The target is the VapC ribonuclease aq_1901 from Aquifex aeolicus. Its binding site is a mostly helical surface, with some loops, that mixes aromatic and aliphatic side chains with many acidic ones.

Target sequence: MKLLDTTVLLDFLSGEEEKVETIEQFFEELSQKGEKLFVPEEVIIELVYFLEHGYKWEREDIYEVVETILNDELFNVELKPFIREAIKLYSKRQGTFLDCLKSVKAKKMGIKEVVSFGRRFKKLGFKTVNPYEES

Starting design, a 77-residue minibinder: MSRIARRSRRYEDRYLENMANPEKGQEIAANMVAIAKDWLAGKNDVSKDALLVFARQILPHVDDPEVKSLAAEVEAA

Folding the sequences together gives this model.
Amino acid sequence: MKLLDTTVLLDFLSGEEEKVETIEQFFEELSQKGEKLFVPEEVIIELVYFLEHGYKWEREDIYEVVETILNDELFNVELKPFIREAIKLYSKRQGTFLDCLKSVKAKKMGIKEVVSFGRRFKKLGFKTVNPYEES
Amino acid sequence: MSRIARRSRRYEDRYLENMANPEKGQEIAANMVAIAKDWLAGKNDVSKDALLVFARQILPHVDDPEVKSLAAEVEAA
């Protein structure tokens, strides 16, 4: 099993045709052998960042490509259930991808309150506790 | 067969094809500039190599000296 870095995913998704074809062939050869690629959580976070803020993909398109990665047996994605729920919340515009991911992890632990200066976690279902406000 | 291979070929909003549109290409180049400036200032922590991949994909399609200069500055950092 090999680790898949963000760089190869960016070339695969948005690179020139020759590079995309080379990477597609490499992925197909691994898939035919039954070999998997480990995809760290950090790589998904970074991919979403570049697709949204660099390449200006719409959230719906980012959702679809991340879902495709999650559903392909070639990829062994770290924390897959958390990422799947987080990208769904993200596509519904309930927050940034990172805030959605924090939310999913916190809910899994039974956490209901967020210590934060902002109120962006209210849409995600949390009570916000601002340390500068009166108790 | 890999579903991701089919998805990559079917993706309707291919950014490299959109780089032929001058307005879209300039917007993506401006985004690269903003991201690179933030990275150099320590304001984001994306990987250097991922930022360079993004920058190098843009360079052949946009005649923008700031993109080229910032890509070189990121590489040297």

All structures and outcomes here are computed predictions, not measurements, and real binding may differ. Each round tests a mutation on the working design, the best so far, and only improvements are carried forward.

## Round 1: S47T

Binder Ser47 sits in a loop and hydrogen-bonds to target Glu46 through both backbone and side chain. Does S47T give the target a stronger partner?

Result: No, an equivalent one is predicted, so serine stays. Threonine keeps both bonds and also rests against Glu46. Its hydroxyl probably does the same job as serine's.

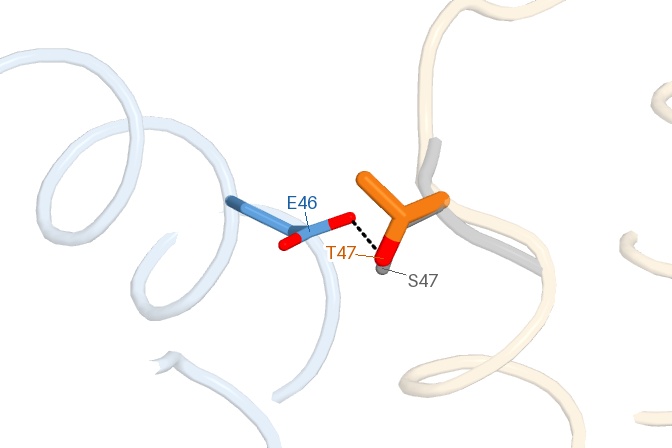
S47T beside target Glu46, with the old side chain in gray, the new one in orange and the target in blue. Throughout, dashed lines are the polar contacts of just the one model drawn; only those that persist from model to model count as bonds in the text.

## Round 2: S47Y

Does S47Y, which replaces the same serine next to target Glu46 with an aromatic residue, strengthen binding?

Result: No, predicted binding gets far weaker, and the mutation is dropped. No reliable pose emerges. Tyrosine carries its hydroxyl at the end of a large ring, which probably cannot fit so close to Glu46.

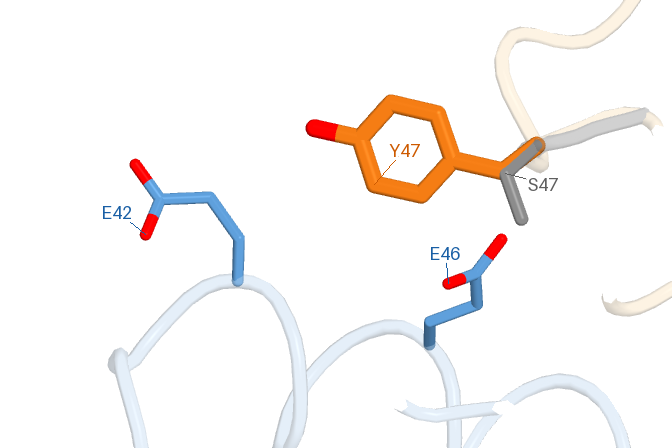
S47Y with target Glu42 and Glu46.

## Round 3: I4T

Ile4, in the binder's first helix, lies against target Phe12, Thr68, Ile69 and Phe75, and its backbone hydrogen-bonds to Asp72. What's the verdict on I4T?

Result: Neutral. Modelled binding is about the same, and isoleucine stays. Threonine only grazes target Glu24, Phe27 and Asp72, and binder Ser2 loses its bond to Asp72. The contacts do not explain why losing this packing costs so little.

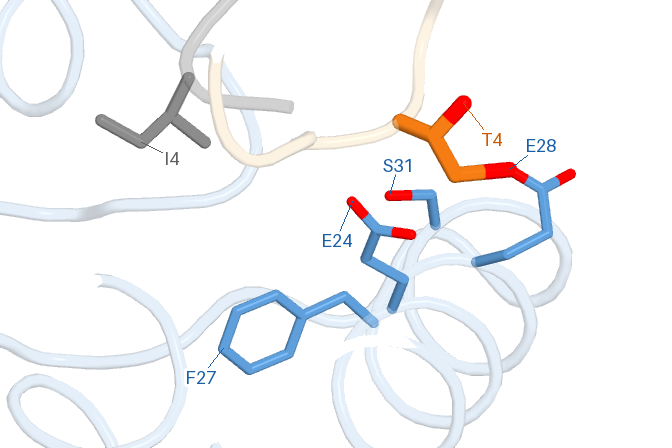
I4T with target Glu24, Phe27, Glu28 and Ser31, the old binder overlaid on the new pose.

## Round 4: E12R

Binder Glu12, in the first helix, has no lasting contact with the target. How does E12R affect affinity?

Result: Predicted affinity increases, and E12R enters the working design. Arginine lies against target Glu17 and Val20. Binder Ser8 gains a hydrogen bond to target Glu24, although some contacts elsewhere disappear. Replacing a negative charge with a positive one probably suits this acidic neighbourhood.

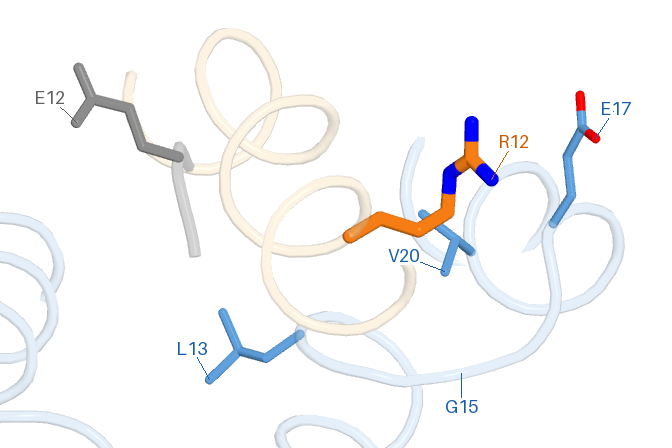
E12R with target Leu13, Gly15, Glu17 and Val20, the old binder overlaid on the new pose.

## Round 5: F54E

Phe54, in the binder's third helix, nestles against target Phe50, Gly54 and Tyr55. Is F54E predicted to strengthen or weaken binding?

Result: Predicted to weaken it greatly, so phenylalanine stays. The binder can no longer be placed with confidence. The likely cause is the loss of ring packing, together with the cost of burying a charge among aromatic residues.

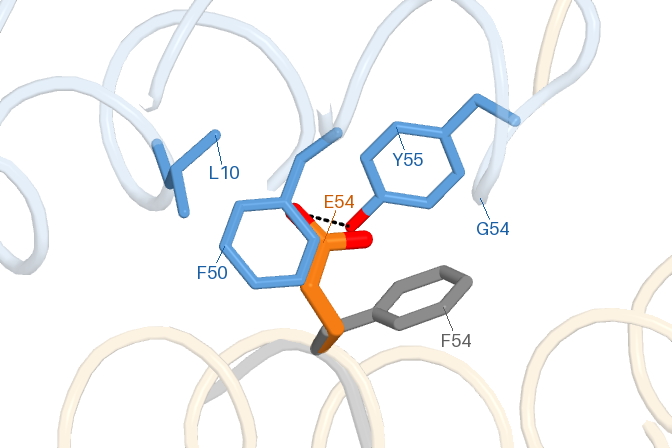
F54E with target Leu10, Phe50, Gly54 and Tyr55.

## Round 6: R7G

Binder Arg7, in the first helix, forms a salt bridge with target Glu64. Does the binder bind better with R7G?

Result: No, it is expected to bind about as well, and arginine stays. Glycine makes no stable contact, while binder Glu27 gains a salt bridge with target Lys56. The original bridge may contribute little, or the new one may compensate.

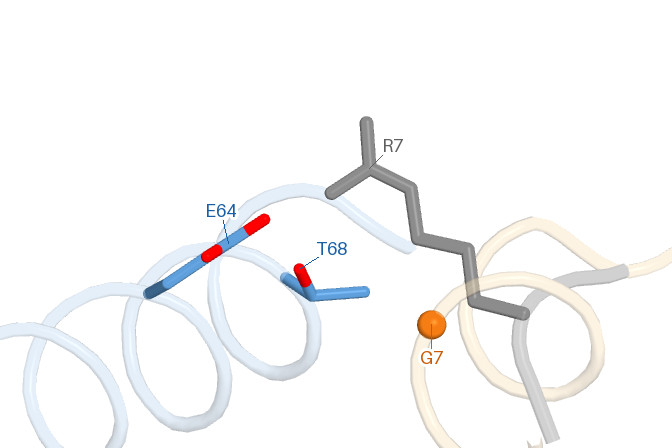
R7G with target Glu64 and Thr68.

## Round 7: D49E

Binder Asp49, in the third helix, only brushes target Thr7. Does D49E make a stronger partner than the working design?

Result: No, the prediction is an equivalent partner, so aspartate remains. Glutamate brushes Thr7 just as lightly. Extra length with the same charge seems to matter little at this edge.

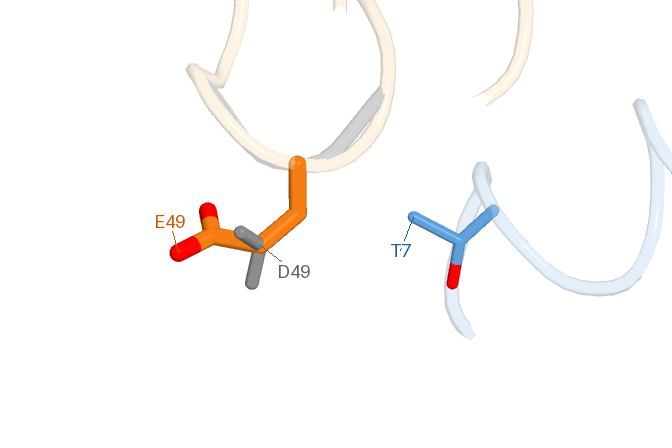
D49E beside target Thr7.

## Round 8: Q57N

Binder Gln57, in the third helix, hydrogen-bonds to target Asp11, Tyr55 and the Leu10 backbone, and touches Ser14, Gly15 and Tyr55. Does Q57N strengthen binding?

Result: Yes, it strengthens predicted binding and joins E12R in the working design. Asparagine hydrogen-bonds to target Asp11 and Ser14, giving up the contacts with Leu10, Gly15 and Tyr55. Elsewhere, binder Arg3 settles against target Asp72, and binder Glu27 pairs with target Lys56. The shorter amide may fit better and help the whole binder seat itself.

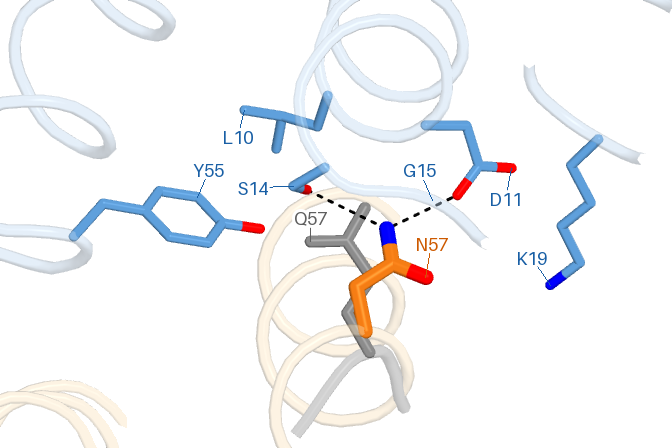
Q57N with target residues including Leu10, Asp11, Ser14 and Tyr55.

## Round 9: V53P

Binder Val53, within the third helix, rests on target Thr7 and Leu10. What's the verdict on V53P?

Result: Unfavourable, with far weaker modelled binding, so valine stays. There is no dependable pose to inspect. Proline lacks the backbone NH that a helix needs, so it probably distorts the segment carrying binder Phe54 and Asn57.

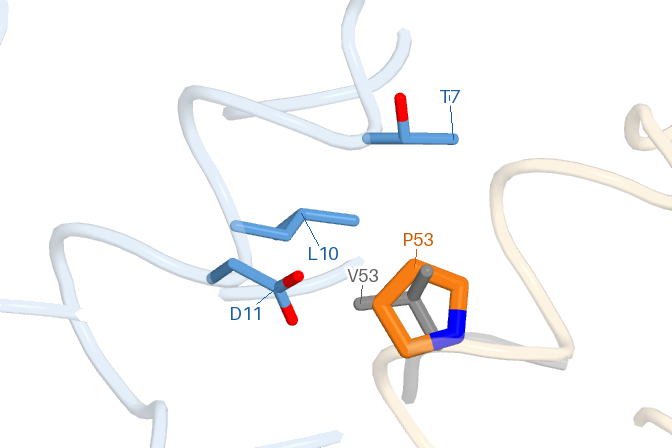
V53P with target Thr7, Leu10 and Asp11.

## Round 10: S2K

Ser2, in the binder's opening loop, now touches target Leu74. What does S2K do to affinity?

Result: Computed affinity decreases, and serine is retained. Lysine finds no steady partner, binder Arg3 loses its hold on target Asp72, and binder Ile4 leaves target Phe27. The longer side chain may unsettle this end of the binder without gaining anything from its charge.

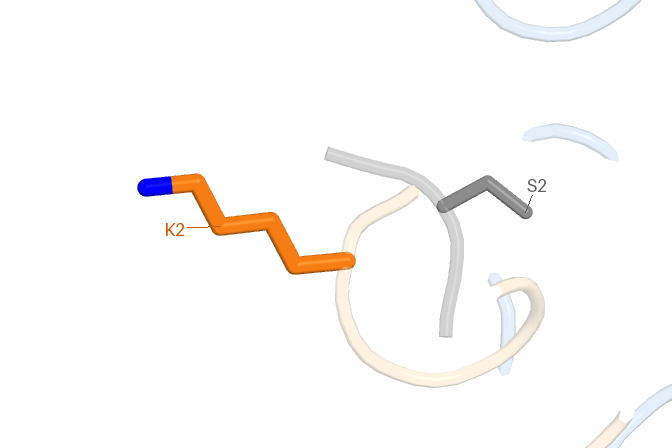
S2K with the old binder overlaid on the new pose and no target residue near enough to draw.

## Round 11: Y11N

In the working design, Tyr11 of the first helix packs against target Phe12, Leu13 and Val65 and hydrogen-bonds to Thr68. Is Y11N predicted to strengthen or weaken binding?

Result: Predicted to weaken it, so tyrosine stays. Asparagine touches only target Trp57, and binder Arg3 again parts from target Asp72. A small polar side chain probably cannot cover the hydrophobic patch as the ring does.

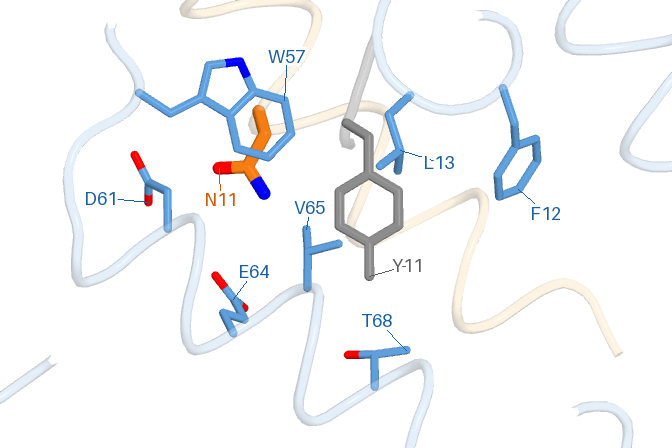
Y11N with target residues including Phe12, Leu13, Trp57, Val65 and Thr68.

## Round 12: N57D

Binder Asn57, in the third helix, hydrogen-bonds to target Asp11 and Ser14. Does the binder bind better with N57D?

Result: No, it is expected to bind worse, and asparagine remains. Aspartate loses both bonds and instead bonds to target Tyr55, with its negative charge close to Asp11. Since the shape hardly changes, repulsion and the loss of the amide's hydrogen-bond donor are the likely causes.

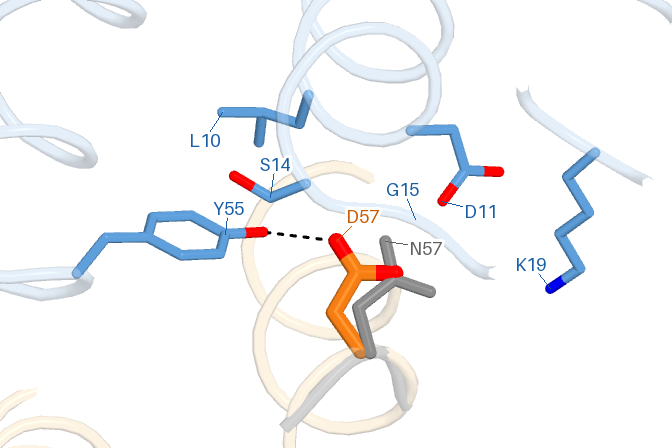
N57D with target residues including Asp11, Ser14 and Tyr55.

## Round 13: S47L

The binder's loop residue Ser47 still holds target Glu46 through backbone and hydroxyl. Does S47L give the target a stronger partner?

Result: No, a far weaker one is predicted, and serine stays. Leucine loses both bonds and merely skims target Asp5, Thr6 and Glu46, while binder Met1 and Arg3 also lose contacts. Taken with threonine and tyrosine, this suggests that the position needs both small size and a hydroxyl.

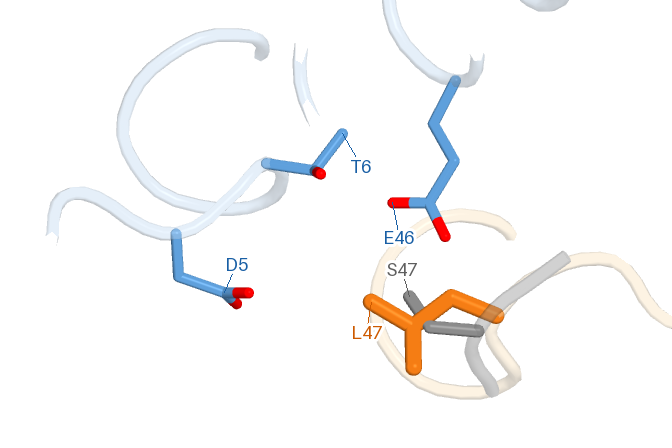
S47L with target Asp5, Thr6 and Glu46.

## Round 14: N31Y

Binder Asn31, in the second helix, hydrogen-bonds to the backbone of target His53 and Gly54 and lies against both and Lys56. Does N31Y strengthen binding?

Result: No, modelled binding gets much weaker, so asparagine is kept. Tyrosine hydrogen-bonds to target Tyr49 and still touches His53 and Gly54, but the backbone bonds vanish. Binder Ile35 separates from target Tyr49, and binder Glu27 from target Lys56. The ring probably disrupts a close fit that new contacts elsewhere cannot replace.

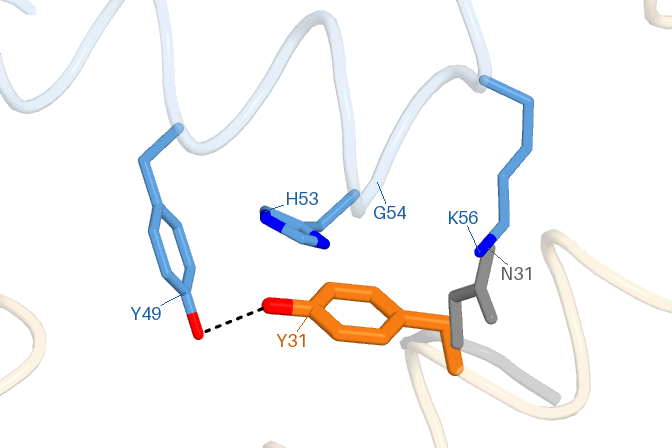
N31Y with target Tyr49, His53, Gly54 and Lys56.

## Round 15: R56L

Binder Arg56, in the third helix, makes no persistent contact with the target. What's the verdict on R56L?

Result: Neutral. Predicted binding is essentially unchanged, and arginine stays. Leucine does not engage the target either, which probably explains why removing the charge matters so little.

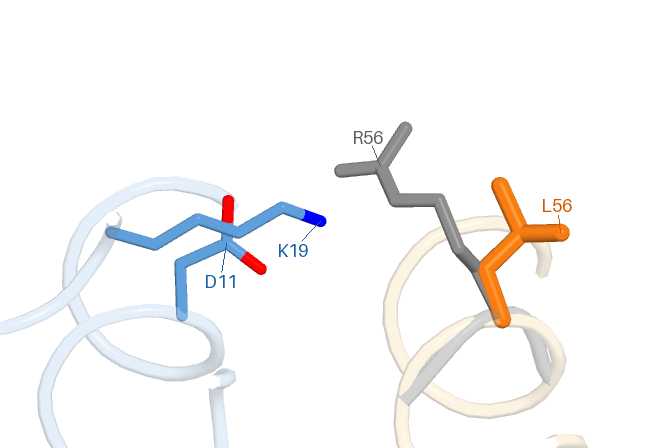
R56L with target Asp11 and Lys19.

## Round 16: N18Q

Binder Asn18, in the first helix, makes only glancing contact with target Trp57. What is the effect of N18Q on affinity?

Result: Predicted affinity increases, and N18Q is carried forward. Glutamine hydrogen-bonds to the backbone of target Tyr55, probably because its extra methylene brings the amide within reach. Binder Arg3 gains a bond to the backbone of target Asn71, while binder Glu27 loses its salt bridge with target Lys56.

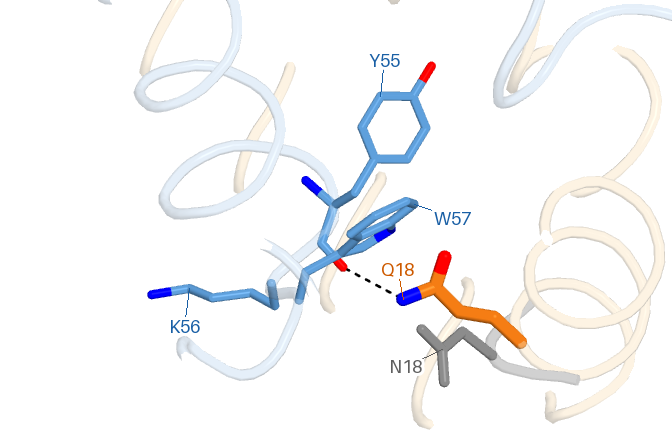
N18Q with target Tyr55, Lys56 and Trp57.

## What this target wants

The best design is E12R+Q57N+N18Q. It is predicted to bind far better than the starting design, and its interface is modelled with confidence.

Final sequence: MSRIARRSRRYRDRYLEQMANPEKGQEIAANMVAIAKDWLAGKNDVSKDALLVFARNILPHVDDPEVKSLAAEVEAA

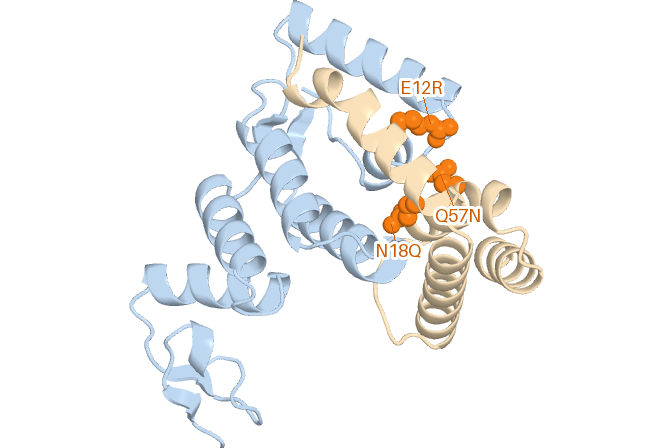
The final complex, with the target in pale blue, the binder in pale orange and the side chains that differ from the start as orange spheres.

The predictions favour aromatic rings on the target's hydrophobic patches: binder Phe54 against target Phe50 and Tyr55, and binder Tyr11 against target Phe12, Leu13 and Val65.

They also favour polar groups of a particular length. Binder position 47 suits serine or threonine beside target Glu46. Asparagine suits binder position 31, against the backbone of target His53 and Gly54, and binder position 57, by target Asp11 and Ser14. Glutamine at binder position 18 reaches the backbone of target Tyr55. Arginine is favoured over glutamate at binder position 12, near target Glu16 and Glu17. Binder positions 4, 7, 49 and 56 each tolerate the one substitution tried, without gain.

On the binder, the predictions argue against bulky side chains at 31 and 47, negative charge at 54 and 57, a small polar residue at 11, lysine at 2 and proline within the third helix at 53.